# Reshaping a minibinder against a TetR family regulator

The target is a TetR family transcriptional regulator, or possibly one domain of it. Its binding site is mostly helical, with a few loop residues, and mixes hydrophobic side chains with polar and charged ones.

Target sequence: MHPKQICIDVQSMGAKLILDGNDLFIENPEKIGPEVELVIKEYKLRIVKYLQGNYSEQEHAVKQTVDKIINFFIGIEQDMNPKINDWFNNDEGAARLVMELTLNFSLNGWLYVKKSVANYENKLTDELSLNLYNRAMTYFKKGAPK

Starting binder, 70 residues: NEEDDEYDPEDEKYIEETKKEIREIKKKASGSDKELLERLLEFLDTAPQKLAKFYASVFRFIIKLFRKRN

Predicted complex (target, then binder):
């Protein structure tokens, strides 16, 4: 989910996400339910970057691509993305990048595959995510649309 | 959710078979490859089952392609 949409949804409920430095606060927190609070907590780091003006559309595309790849390996998008399956059957470097990236998410505390990696992102995982995204773009430009 | 992932004996078999392969490859590895395989074994030993299966799944793509080249 785009952090902009989280901010819009929170505001539509009568609350507001407010940034003070790197600290995220909820104005009128009684206006949101526990499920929305969990979403805010799960995506806190991306929301902070967005409110700072440091979350570009390119960065969002990179993180969406990483999320799709992780979901492929978990099996959530086992509606068989045959293009992703083909990619990983032919690109050992991509699979090695996935391994390195996700081991770093887990080193940062990612334990449950149902939870987003968003709260476990740091400078290193962002660099690895961009590398994986660029590798995907190169592979799929050769012969197939997205 | 508060609920742990449900245990799946097929997933456990998949994970254990993968750990066996990792150990065999680790015996021949050195440097950063050996370090990566040691980190992977540690995660497979301690991670919740579904996370361990995730890592096992990724590793199997890596080893499949490695063996195909050799």

All structures here, and all verdicts on whether a mutation strengthens, weakens or preserves binding, are computed rather than measured. Each trial mutates the current lead, meaning the best binder so far, which at first is the starting design.

## 1. Leu40Gln and Pro48Val

What is the predicted binding outcome of Leu40Gln with Pro48Val?

No meaningful shift. In the binder's helix 2, Leu40 rests on target Met99, which glutamine only grazes. In the following loop, position 48 trades target Leu111 for Tyr112. Neither original side chain seems essential, although opposing effects could cancel. The starting design remains the current lead.

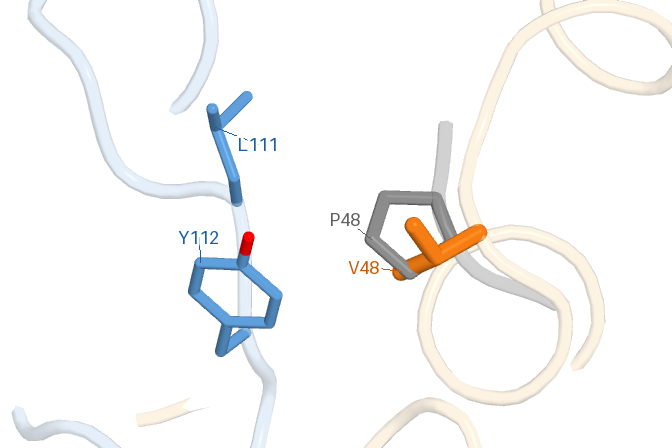
Pro48Val beside target Leu111 and Tyr112, with the old side chain gray, the new one orange and target residues blue. Dashes in these pictures mark polar contacts in a single prediction; the text goes by what most predictions agree on, which may be fewer bonds.

## 2. Phe59Ala

Is predicted binding lower or higher after Phe59Ala?

Higher. Phenylalanine and alanine at this helix 3 position both merely brush target Met99, so direct contact does not explain the gain. Elsewhere, binder Leu36 reaches target Arg96 and binder Pro48 leaves target Leu111. Removing the ring may let the helices settle differently. Phe59Ala is carried forward.

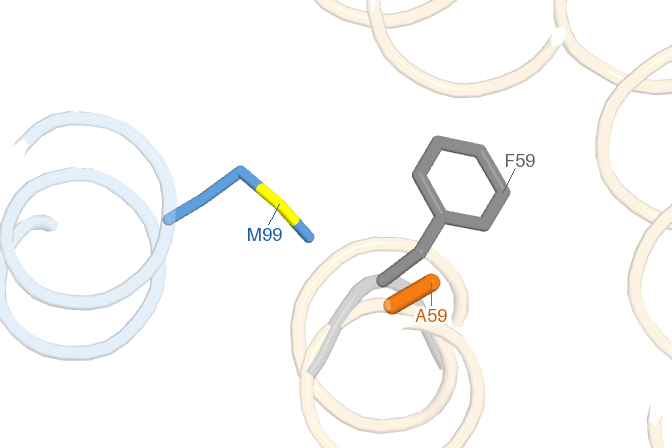
Phe59Ala with target Met99.

## 3. Arg39Asp and Leu51Phe

Is modelled binding worse or better with Arg39Asp and Leu51Phe?

Worse. Binder Leu51, in helix 3, lies against target loop residues Trp110, Leu111 and Val113; phenylalanine keeps these and adds Ser106. In helix 2, aspartate loses arginine's faint contact with target Leu103. The ring may crowd the loop, or the negative charge may suit the vicinity of target Glu100 poorly. The pair cannot separate these causes, and neither mutation is kept.

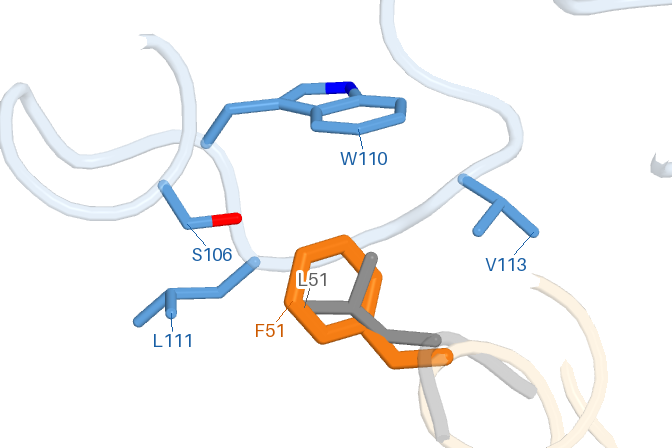
Leu51Phe with target Ser106, Trp110, Leu111 and Val113.

## 4. Val58Phe

Does Val58Phe make this a better or a worse binder?

A far worse binder, by prediction. Valine in helix 3 fits against target Phe73, Val98 and Met99. Phenylalanine loses Val98, and binder Tyr55 comes off target Met99. This hydrophobic patch probably lacks room for a ring. Valine stays.

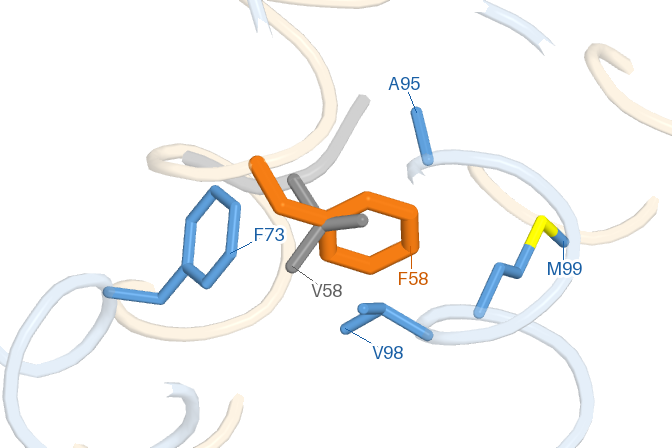
Val58Phe among target Phe73, Ala95, Val98 and Met99.

## 5. Phe54Tyr and Tyr55Asn

What happens to affinity when Phe54Tyr and Tyr55Asn are introduced?

Computed affinity holds steady. At binder position 54, tyrosine retains target Ile70, Phe73, Ile74 and Thr102, loses Trp110 and adds a hydrogen bond to Thr102. Next door, asparagine gives up Tyr55's packing and its hydrogen bonds to target Ser106 and the backbone of Thr102 and Leu103. A new salt bridge from binder Arg39 to target Glu100 may help compensate. The current lead is unchanged.

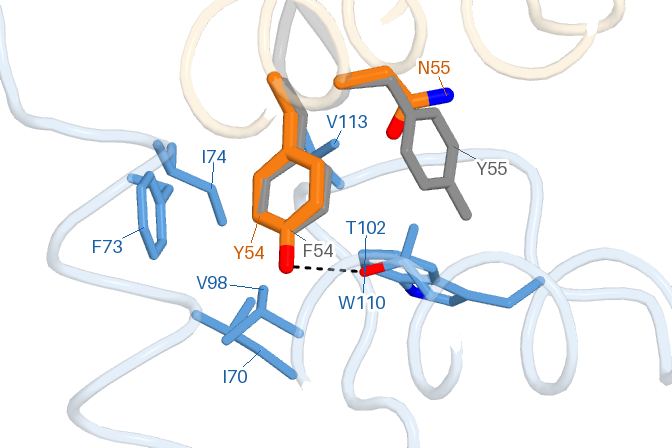
Phe54Tyr and Tyr55Asn with target residues including Phe73, Thr102 and Trp110.

## 6. Glu2Asp

What is the expected effect of Glu2Asp on binding?

No meaningful shift. Glutamate in the binder's N-terminal loop skims target Lys114 and Lys115. Aspartate keeps the charge on a shorter side chain and makes no lasting contact, so little seems to be at stake. It is not adopted.

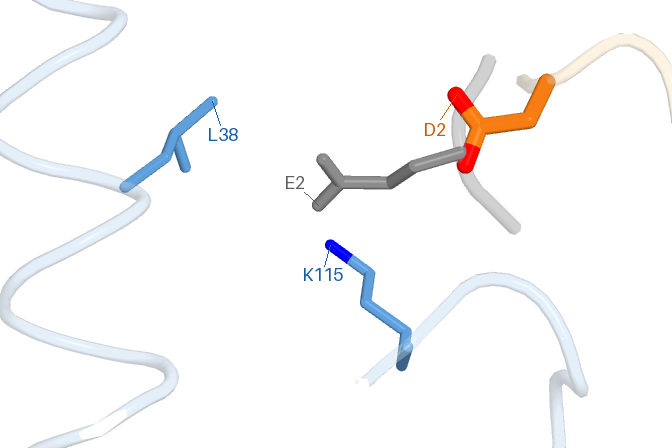
Glu2Asp with target Leu38 and Lys115.

## 7. Ile62Phe

Is computed binding lower or higher after Ile62Phe?

Higher. Isoleucine in helix 3 contacts target Ala95, Arg96 and Met99, and phenylalanine exchanges Ala95 for Glu92. Its broad ring may better cover the nonpolar stretches of these long side chains. Helix 2 contacts also shift, with binder Leu40 moving from target Met99 to Leu103. Ile62Phe joins Phe59Ala in the current lead.

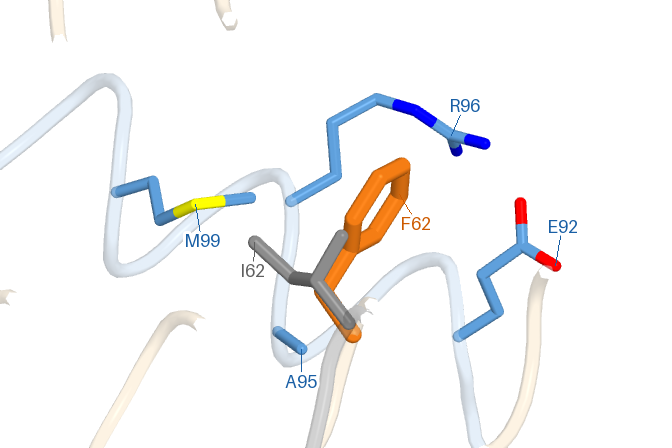
Ile62Phe with target Glu92, Ala95, Arg96 and Met99.

## 8. Glu2Gly and Tyr55Val

Is predicted binding worse or better with Glu2Gly and Tyr55Val?

Neither; it is about the same. Binder position 2 has no stable contact before or after. At 55, valine touches target Thr102 but loses tyrosine's hydrogen bonds and its packing against Leu103. Together with trial 5, this suggests that those bonds add little net benefit, perhaps because water can satisfy the same groups. Neither mutation is retained.

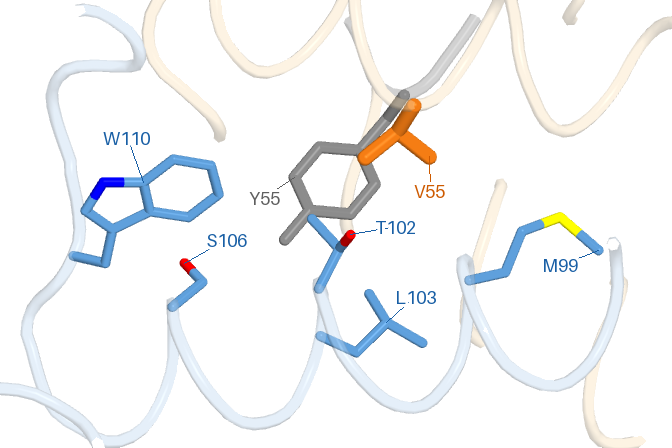
Tyr55Val with target Met99, Thr102, Leu103, Ser106 and Trp110.

## 9. Lys50Met

Does Lys50Met give a better or a worse binder?

Neither; the two are predicted to be comparable. Lysine in helix 3 hardly reaches target Val113, whereas nonpolar methionine settles against it, as does binder Phe54. The extra contact brings no clear advantage, and lysine stays.

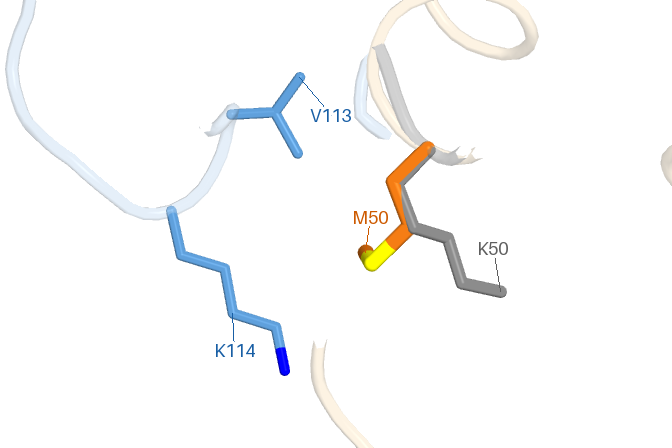
Lys50Met with target Val113 and Lys114.

## 10. Ser57Ala and Val58Ile

What happens to affinity with Ser57Ala and Val58Ile?

Modelled affinity holds steady. Binder Ser57 grazes target Phe73, while alanine meets Ile76. Isoleucine at 58 preserves valine's contacts with target Phe73, Val98 and Met99, suggesting room for an extra carbon where a ring fares badly. The current lead stands.

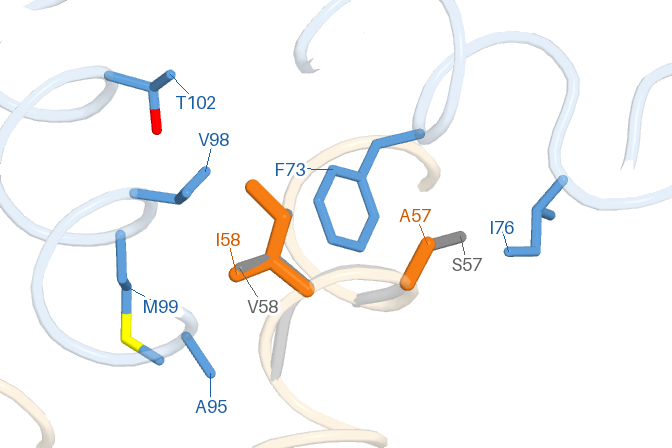
Val58Ile and Ser57Ala with target residues including Phe73, Ile76, Val98 and Met99.

## 11. Leu36Ala

What is the predicted binding outcome of Leu36Ala?

A reduction. Leucine in helix 2 spans target Arg96, Met99 and Glu100, and the short alanine holds none of them. Binder Phe62 also loses target Met99. In this design, leucine may support neighbouring packing as well as supplying its own. The mutation is dropped.

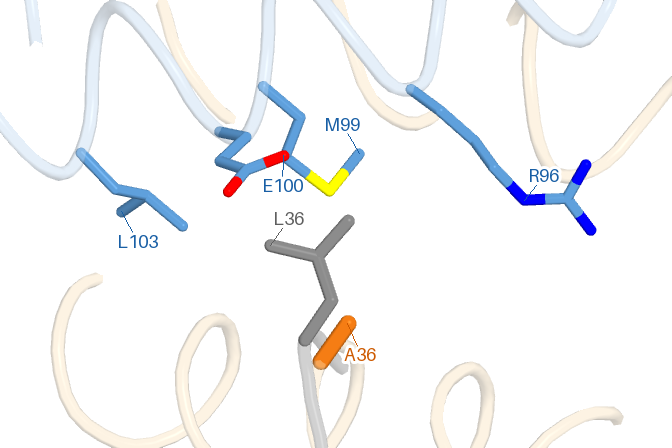
Leu36Ala with target Arg96, Met99, Glu100 and Leu103.

## 12. Phe62Gln and Phe66His

Is expected binding lower or higher after Phe62Gln and Phe66His?

Lower. Glutamine at 62 keeps target Arg96 but loses Glu92 and Met99, and histidine at 66 loses a marginal contact with target Glu92. Binder Leu65 also parts from target Asn90 and Asp91. Given trial 7, losing the ring at 62 is a plausible cause, though it is not isolated here. Both phenylalanines stay.

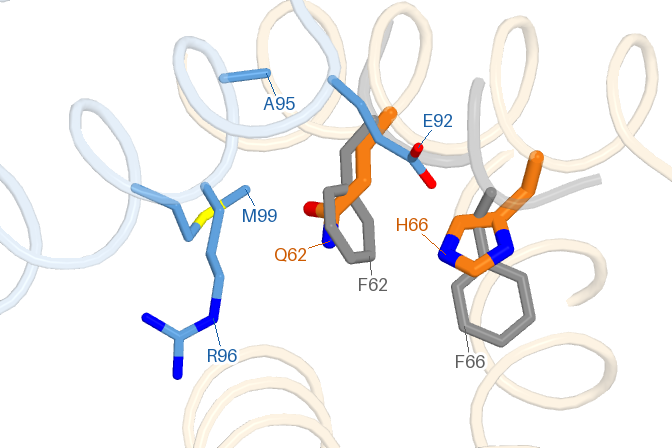
Phe62Gln and Phe66His with target Glu92, Ala95, Arg96 and Met99.

## 13. Asp33Gln

Is computed binding worse or better with Asp33Gln?

Neither; it is essentially unchanged. Aspartate in helix 2 forms a salt bridge with target Arg96 but sits near the like-charged Glu92. Neutral glutamine hydrogen-bonds to Glu92 and lies against Arg96. Removing an attraction and a repulsion together may even out. Aspartate remains.

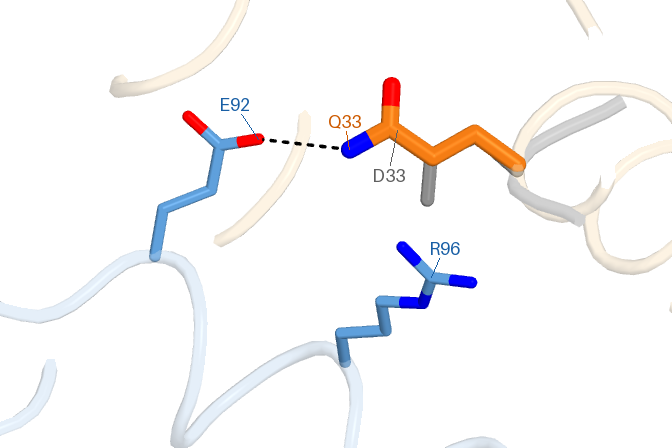
Asp33Gln with target Glu92 and Arg96.

## 14. Asn1Gly and Leu40Ser

Do Asn1Gly and Leu40Ser make a better or a worse binder?

A better binder, by prediction. Glycine loses a slight contact with target Lys115, and serine gives up leucine's packing on target Leu103, only brushing Met99. Binder Arg39 and Lys53 gain salt bridges to target Glu100 and Glu77, respectively, and binder Phe43 reaches target Thr102, while binder Tyr55 loses its hydrogen bonds. A smaller residue at 40 may permit this rearrangement, but neither mutation is tested alone. Both are carried forward.

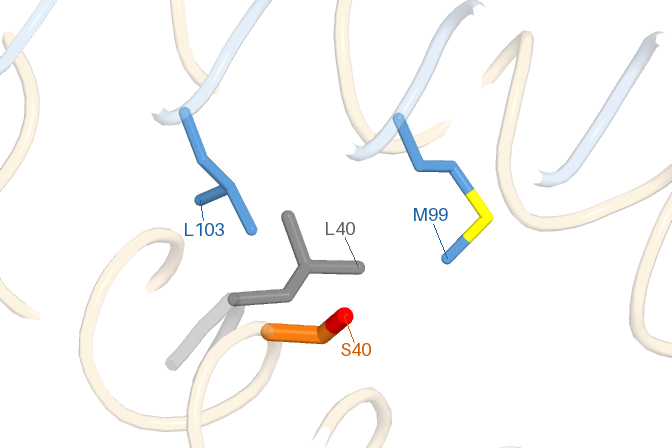
Leu40Ser with target Met99 and Leu103.

## 15. Glu2Ile

What happens to affinity when Glu2Ile is introduced?

Predicted affinity holds steady. Glutamate now skims target Tyr112, and isoleucine finds no consistent partner. As with aspartate and glycine, this loop position appears to matter little. The current lead is retained.

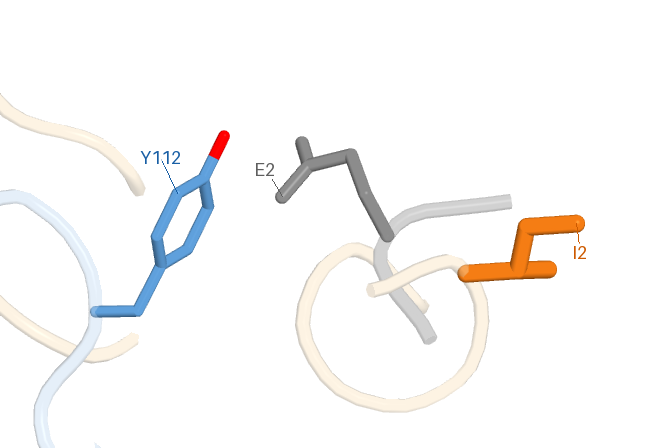
Glu2Ile with target Tyr112.

## 16. Leu36Asn

What is the modelled binding outcome of Leu36Asn?

No meaningful shift. Asparagine loses leucine's contacts with target Arg96 and Met99, and binder Arg39 loses its salt bridge, while binder Ala59 gains target Met99. The contacts do not explain why asparagine is tolerated when alanine is not, though the current lead differs between those trials. Leucine stays.

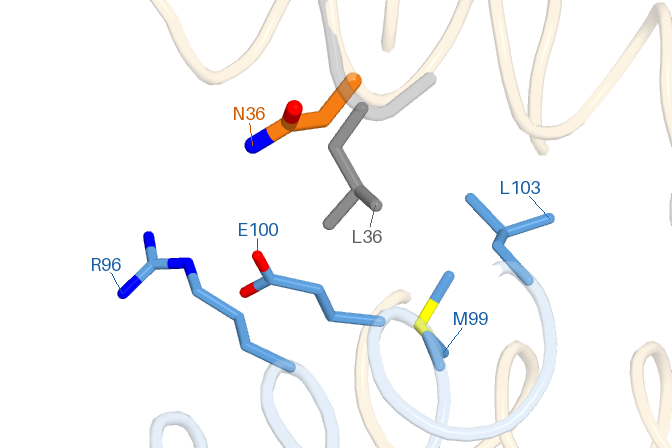
Leu36Asn with target Arg96, Met99, Glu100 and Leu103.

## What this target wants from a binder

The best design comes from trial 14 and carries Asn1Gly, Leu40Ser, Phe59Ala and Ile62Phe. It is predicted to bind far better than the start, with a confidently modelled interface.

Final sequence: GEEDDEYDPEDEKYIEETKKEIREIKKKASGSDKELLERSLEFLDTAPQKLAKFYASVARFFIKLFRKRN

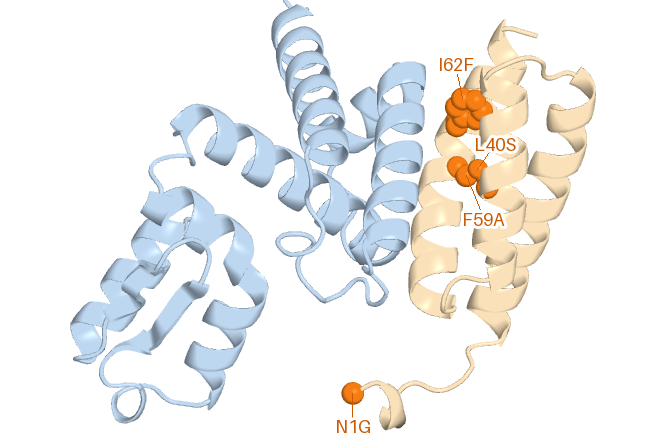
The final complex, with the target pale blue, the binder pale orange and side chains that differ from the start as orange spheres.

The predictions favor a hydrophobic face along binder helix 3. Leu51 meets the target loop around Trp110; Phe54, Val58 and Phe61 gather around target Phe73; and Phe62 and Leu65 reach target Glu92. Position 58 suits a branched aliphatic side chain, and 62 does best with an aromatic ring. Position 55 appears tolerant, and alanine is preferred to phenylalanine at 59.

From helix 2, binder Leu36 and Phe43 add packing, and serine at 40 is favored when paired with Gly1. Binder Asp33, Arg39, Lys53 and Arg69 form salt bridges with target Arg96, Glu100, Glu77 and Glu92, respectively, although the first is replaceable. The roles of binder Phe43, Lys53, Phe61, Leu65 and Arg69 rest on modelled contacts alone.

The predictions argue most strongly against phenylalanine at 58. They also disfavor alanine at 36, Arg39Asp combined with Leu51Phe, and Phe62Gln combined with Phe66His.